A leucine in a surface loop is the most distinctive residue of this site on the cupin type-2 domain-containing protein from Mycolicibacterium moriokaense: the starting nanobody surrounds it with side chains from CDR1, CDR3 and the framework. All structures and changes in binding described here are predictions, not measurements.

Target: MLDTIEAGGQRVVVIQGVRKAGTRAPIHVHEYGGVTCVLSGTMTPYVEGQQPTPYPAGTCYYMAPNTLMAAVNLGPEDVRLTDTFTLPADAPTITVVEPGWADPNPDDGE

Starting nanobody: QVQLVESGGGSVQAGGSLRLSCAASGKTSSIAIYGWFRQAPGKEREGVAALDVGSGTTYYADSVKGRFTVSLDNAKNTVYLQMNSLKPEDTALYYCAAVALVPFRGRGLVGLLYWGQGTQVTVSA

Computed backbone of the complex, before any changes:
Amino acid sequence: MLDTIEAGGQRVVVIQGVRKAGTRAPIHVHEYGGVTCVLSGTMTPYVEGQQPTPYPAGTCYYMAPNTLMAAVNLGPEDVRLTDTFTLPADAPTITVVEPGWADPNPDDGE
Amino acid sequence: QVQLVESGGGSVQAGGSLRLSCAASGKTSSIAIYGWFRQAPGKEREGVAALDVGSGTTYYADSVKGRFTVSLDNAKNTVYLQMNSLKPEDTALYYCAAVALVPFRGRGLVGLLYWGQGTQVTVSA
Repeated sequence: MLDTIEAGGQRVVVIQGVRKAGTRAPIHVHEYGGVTCVLSGTMTPYVEGQQPTPYPAGTCYYMAPNTLMAAVNLGPEDVRLTDTFTLPADAPTITVVEPGWADPNPDDGE
Repeated sequence: QVQLVESGGGSVQAGGSLRLSCAASGKTSSIAIYGWFRQAPGKEREGVAALDVGSGTTYYADSVKGRFTVSLDNAKNTVYLQMNSLKPEDTALYYCAAVALVPFRGRGLVGLLYWGQGTQVTVSA
């Protein structure tokens, strides 16, 4: 995990995460967007306005700002991934919009 | 909005076969992927197989590859798990799961995860 302020004053965050088989993220947005890269397994992000697309290991996808999404892993293997965010120094990496969920854990996958 | 009901579990001897069924009802046209999971007593639930509805692509855990086959009868909204060459370590409660695309707060579609109640498979040595 990397979490630092770069020379221009923006915060750069890189999180390694795991999306366990048979789990999903809560419905959320990334206010400033981000990038997910898949290290192992195959991840399918479910994003408003887009057809679901599977991303196998070695591929990356863009998470557009303020767009509803939730990652779901119904494959038989856990997915290992990185999330990379560039955002204002005091901004959160994720905003959960689904009622009844705890505050997001940055170590959870996308 | 989606309900999943598994059936076809039972007891067999090692080397035997069973076919599990998972009947989907409700807004089944919104289902994007089906998955099969299993949980043995005292163990974590683990993935077994999955089938992407749009592409027909199938995925298998290494421990079942070559022995289990997932398939879909789209006309019946029923996904199957054919289990051949069963071993005692395949003994578990088997669950069907699905991701369905649903609108959220009047916005676009997101994927939600639904589970069945499970069906027991017992393999005797």

Numbering runs sequentially along each chain and follows no antibody scheme. The leucine is target L74. Mutations are always in the nanobody, and each variant is built on and compared with the running best, initially the starting design.

## Variant 1: R107S and L109V

In CDR3, R107 forms a salt bridge with target E48, hydrogen-bonds to the N66 backbone and rests on L68, while L109 grazes target V47 and E48. The pair of mutations is expected to hurt. V109 is as peripheral as the leucine, but S107 holds no stable contact, and binder G108 loses its backbone hydrogen bond to E48. Serine's short reach is the likely cause, though it is not tested alone.

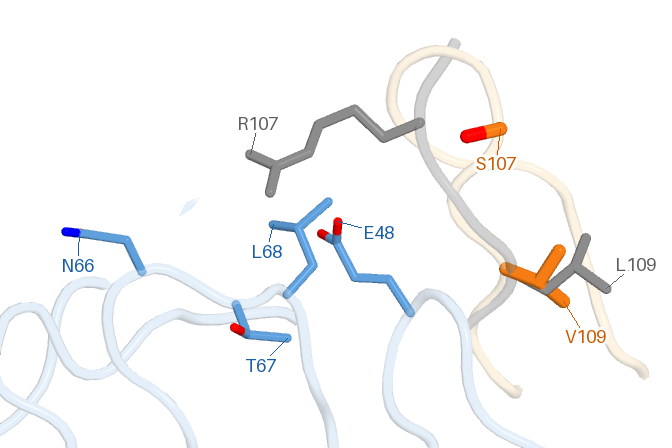
R107S and L109V near target E48, N66, T67 and L68, with old side chains gray, new ones orange and target residues blue. The close-ups each come from a single predicted structure, whose polar contacts are dashed; the text follows the consensus of the predictions, so the two can differ.

## Variant 2: V110T and L113D

CDR3 residues V110 and L113 lie against target I27 and L68, and T23 and L74, respectively. Replacing both is predicted to be strongly deleterious. No reliable complex emerges, plausibly because polar groups, especially a carboxylate, are costly to bury against leucine and isoleucine.

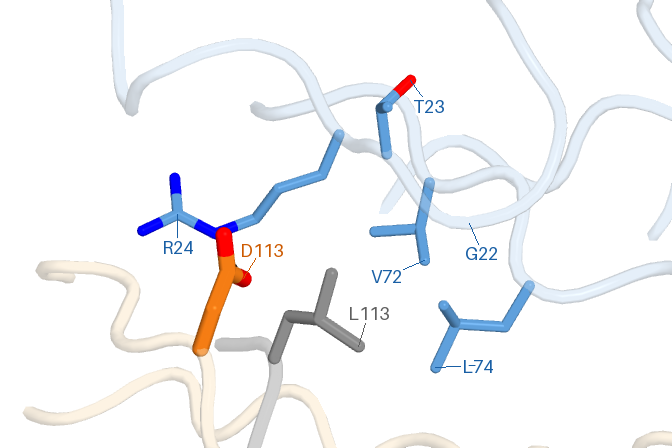
L113D with target G22, T23, R24, V72 and L74.

## Variant 3: L113I

Here L113, which touches target T23 and L74, is exchanged for its isomer. This is expected to help, and the variant becomes the running best. I113 keeps both contacts and adds target R24 and V72, suggesting that a β-branched shape fits these strands better. Elsewhere, binder A32, Y59 and L112 gain contacts with target Y46, T42 and R24, respectively, although the G108 hydrogen bond disappears.

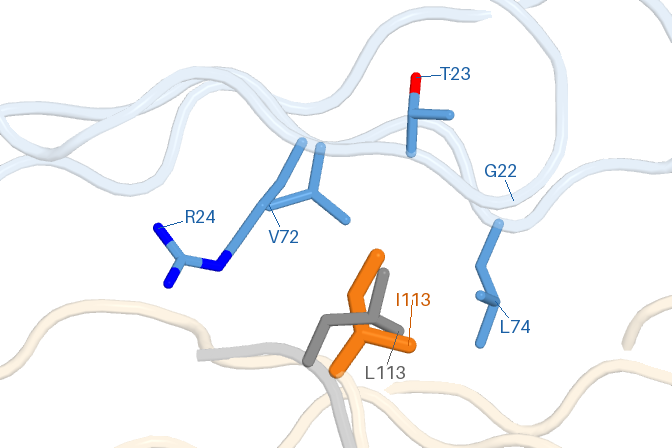
L113I with target G22, T23, R24, V72 and L74.

## Variant 4: G35I and Y59R

G35 in CDR1 just brushes target L74, and Y59 in CDR2 covers target T42 and P76. Together, the mutations are expected to hurt severely. The binding mode becomes uncertain; crowding by isoleucine and loss of the aromatic ring could each contribute.

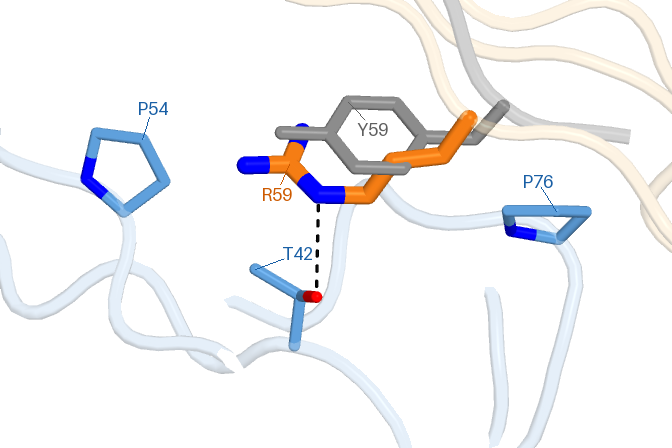
Y59R with target T42, P54 and P76.

## Variant 5: Y59G

This mutation removes the ring that lies over target T42 and P76. It is predicted to be deleterious. G59 scarcely reaches P76, and binder A32 loses target Y46. Aromatic rings pack well against proline, and glycine probably leaves that surface uncovered.

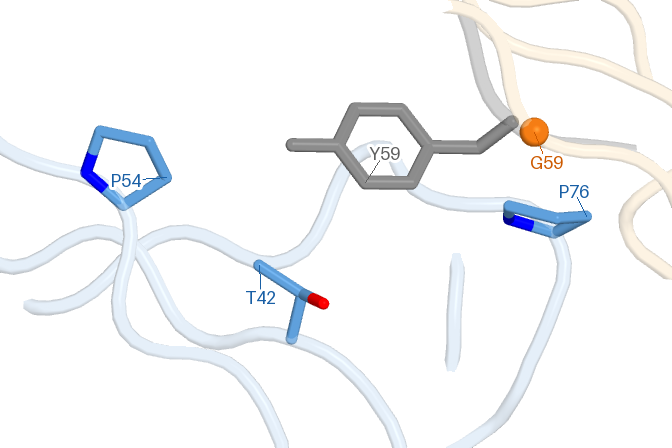
Y59G with target T42, P54 and P76.

## Variant 6: A32Y and I33M

In CDR1, A32 touches target Y46 and I33 touches target L74. The combination is predicted to be beneficial and is carried forward. Y32 hydrogen-bonds to target Q51 and lies against P52, while M33 retains L74. The tyrosine's added reach is a plausible explanation, but methionine may also contribute.

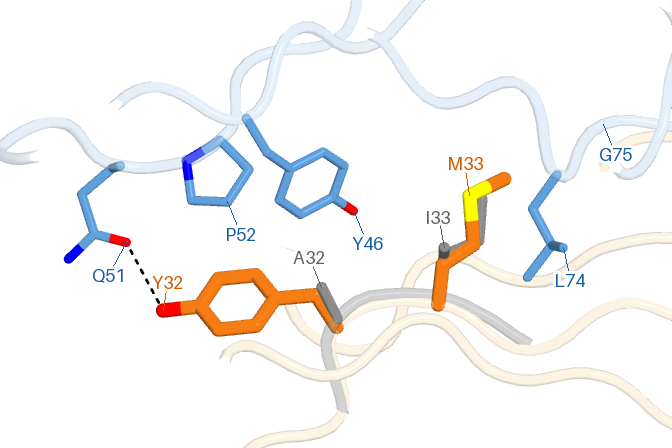
A32Y and I33M with target Y46, Q51, P52, L74 and G75.

## Variant 7: G35N and R105N

G35 sits at the edge of target L74, while R105 in CDR3 leans on target V97 and hydrogen-bonds to its backbone. Placing asparagine at both positions is expected to hurt greatly. No dependable pose is found. Asparagine may be too large at 35, too short at 105, or both.

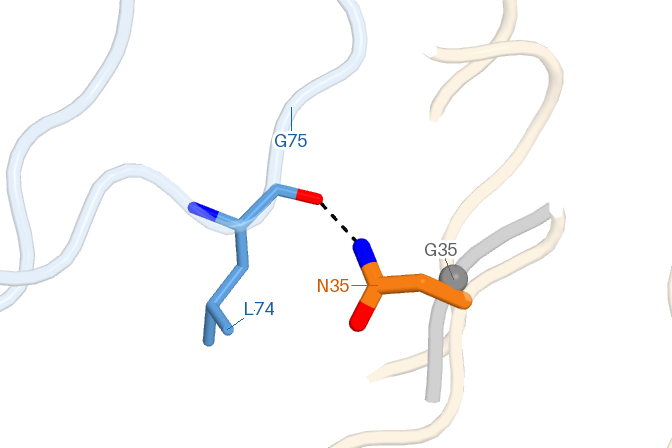
G35N with target L74 and G75.

## Variant 8: R107W

Tryptophan replaces the arginine that engages target E48, N66 and L68. The exchange is predicted to be neutral, so R107 stays. W107 gives up the polar bonds and settles on target I27, L68, V97, E98 and P99, the patch used by binder F104. F104 loses L68 and V97, and binder R105 loses its hydrogen bond, so the new packing seems only to offset what is lost.

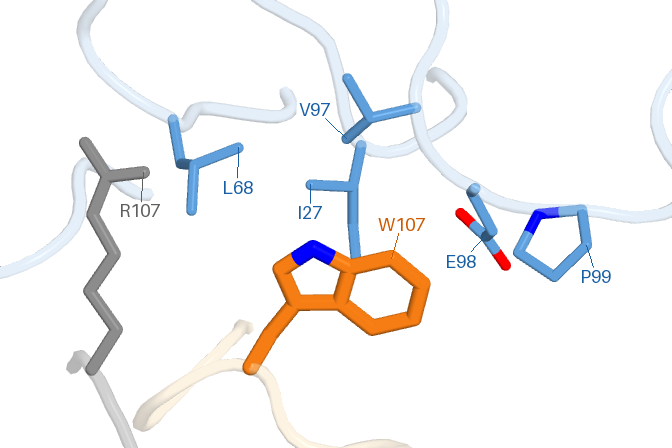
R107W with target I27, L68, V97, E98 and P99, the old binder superposed on the new pose.

## Variant 9: L112W and I113L

In CDR3, L112 rests on target R24, and I113 spans target T23, R24, V72 and L74. The predicted effect of changing both is deleterious. W112 adds target I27 and E98, but L113 retreats to T23 and L74. Given variant 3, the return to leucine probably accounts for some of the cost, and tryptophan does not make up for it.

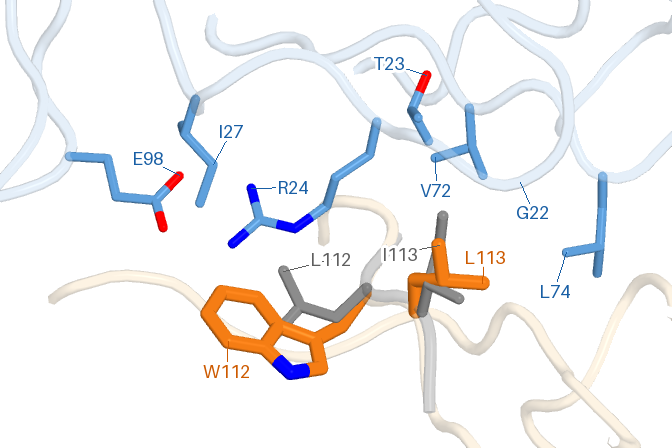
L112W and I113L with target G22, T23, R24, I27, V72, L74 and E98.

## Variant 10: Y34I and A50Y

Y34 in CDR1 skims target L74, and A50 in CDR2 skims target L74, G75 and P76. This variant is predicted to be highly deleterious. I34 remains marginal, while Y50 presses on all three loop residues. Binder Y32, Y59 and A97 lose their respective contacts with target Q51, P76 and L74. The new ring may wedge the surfaces apart, or losing Y34 may unsettle the nanobody's loops.

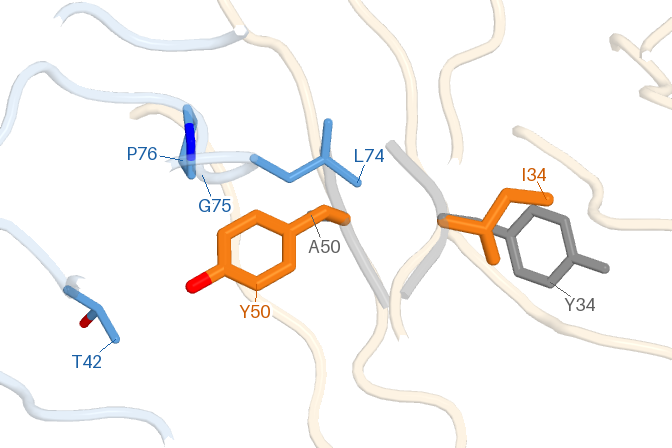
Y34I and A50Y with target T42, L74, G75 and P76.

## Variant 11: Y32F and Y59T

Y32 contacts target Q51 and P52, and Y59 now contacts only target P76. Mutating the two tyrosines is expected to hurt. F32 keeps P52 but lacks the hydroxyl that bonds to Q51, and T59 still meets P76 with a smaller side chain. Either change could be responsible.

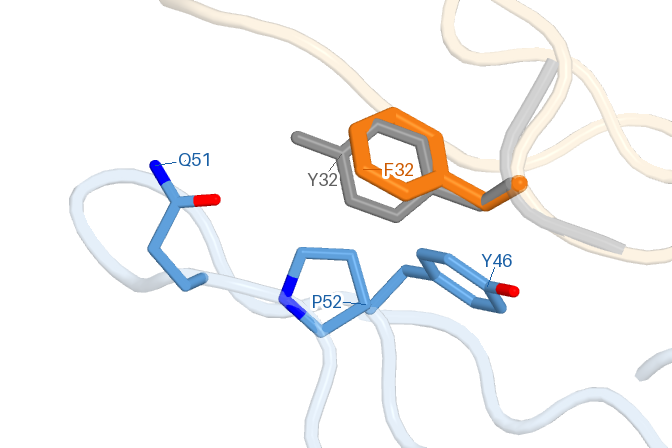
Y32F with target Y46, Q51 and P52.

## Variant 12: F104L

F104 in CDR3 nestles among target I27, L68, V97, E98 and P99. Leucine here is predicted to be deleterious. L104 makes no persistent contact, binder Y32 and R105 lose their hydrogen bonds, and binder V99 leaves target Y46. The patch apparently needs a broad ring rather than hydrophobicity alone.

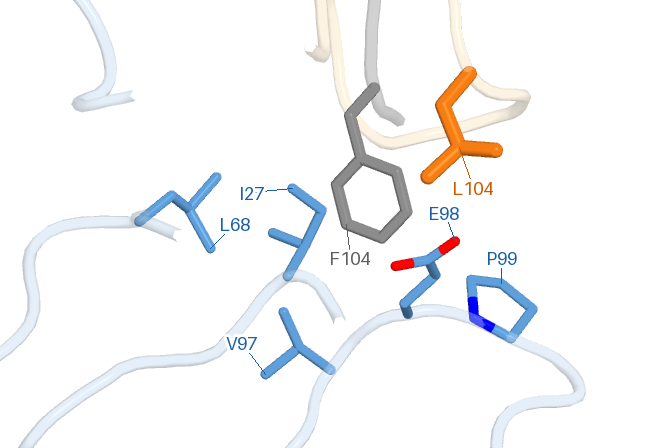
F104L with target I27, L68, V97, E98 and P99.

## Variant 13: A50F and F104L

The same replacement of F104 is paired with phenylalanine at A50, which lightly touches target L74, G75 and P76. A large deleterious effect is predicted, and the complex cannot be modelled with confidence. Since F104L alone costs less, bulk at 50 probably adds to the damage, consistent with variant 10.

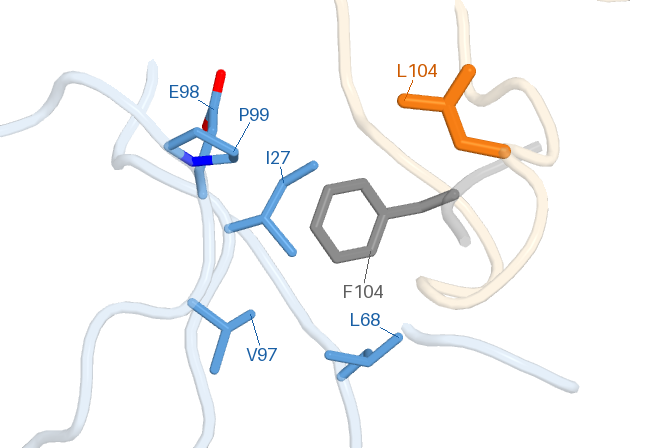
F104L with target I27, L68, V97, E98 and P99, the variant superposed on the earlier design's pose.

## Variant 14: G35D

Aspartate replaces the glycine bordering target L74. On its own, this mutation is expected to hurt badly. As with isoleucine and asparagine here, no convincing pose results. The simplest inference is that there is little room for a side chain, although only aspartate is tested alone.

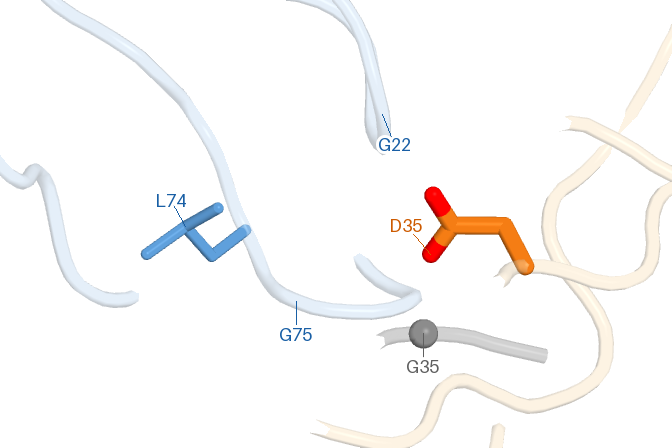
G35D with target G22, L74 and G75.

## Variant 15: L109N and L112N

L109 lies at the fringe of target V47 and E48, and L112 lies against target R24. The two asparagines are expected to help, giving a new running best. N109 stays peripheral, N112 hydrogen-bonds to R24, and binder V110 regains target L68. An amide may suit the arginine better than leucine does, but the two mutations' shares cannot be separated.

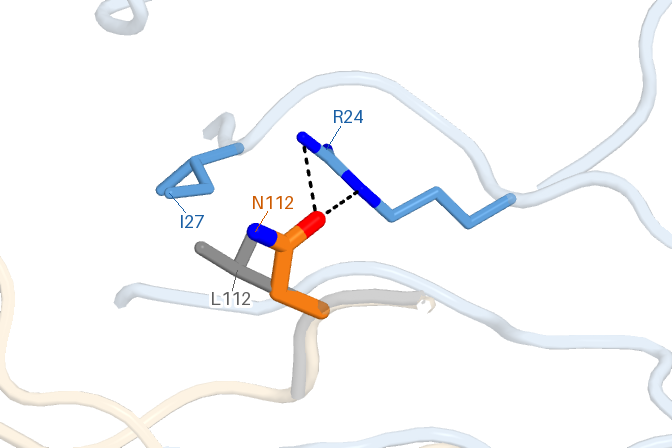
L112N with target R24 and I27.

## Variant 16: D52V

D52 in CDR2 makes only a glancing contact with target P54. Valine is predicted to be deleterious. V52 finds no lasting partner, binder Y32 and V110 lose target Y46 and L68, respectively, and binder D62 comes near the like-charged target E77. These distant changes suggest a shifted pose, which the local contacts do not explain.

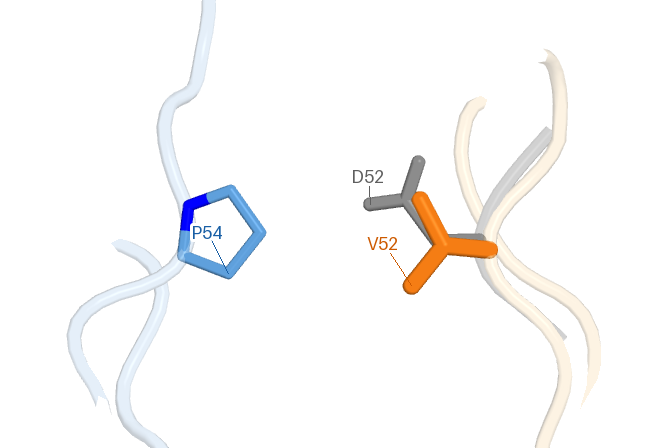
D52V with target P54.

## The resulting design

The best design overall is variant 15, carrying A32Y, I33M, L109N, L112N and L113I. Its interface is modelled confidently, and it is predicted to bind far better than the start. Its Y32 lies on target Y46 and P52, without the earlier hydrogen bond to Q51.

Final nanobody: QVQLVESGGGSVQAGGSLRLSCAASGKTSSIYMYGWFRQAPGKEREGVAALDVGSGTTYYADSVKGRFTVSLDNAKNTVYLQMNSLKPEDTALYYCAAVALVPFRGRGNVGNIYWGQGTQVTVSA

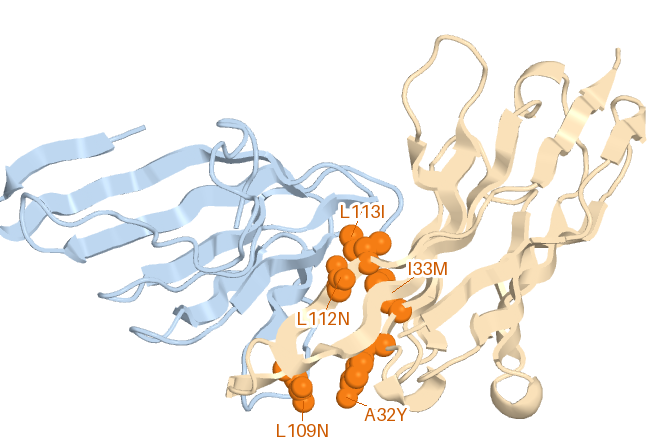
The final complex, with the target pale blue, the nanobody pale orange and side chains that differ from the start as orange spheres.

## What the target wants

The predictions favor a close hydrophobic collar around target L74, formed by binder M33, F37, A97, V99 and I113, with isoleucine preferred to leucine at 113. They favor aromatic rings at binder 104, on the target patch of I27, L68 and V97 to P99, and at 59, over target P76. Tyrosine at 32 and asparagines at 109 and 112 are favored too, though each arrives with another mutation. Binder R107 pairs with target E48, and tryptophan there does about as well. The salt bridge from binder E44 to target K20 is present at both start and finish but is never varied.

The predictions argue against adding a side chain at binder 35, shrinking 59 or 104, and placing valine at 52. On evidence from paired mutations, they also disfavor a large ring at 50, serine at 107, and polar residues at 110 and 113 together.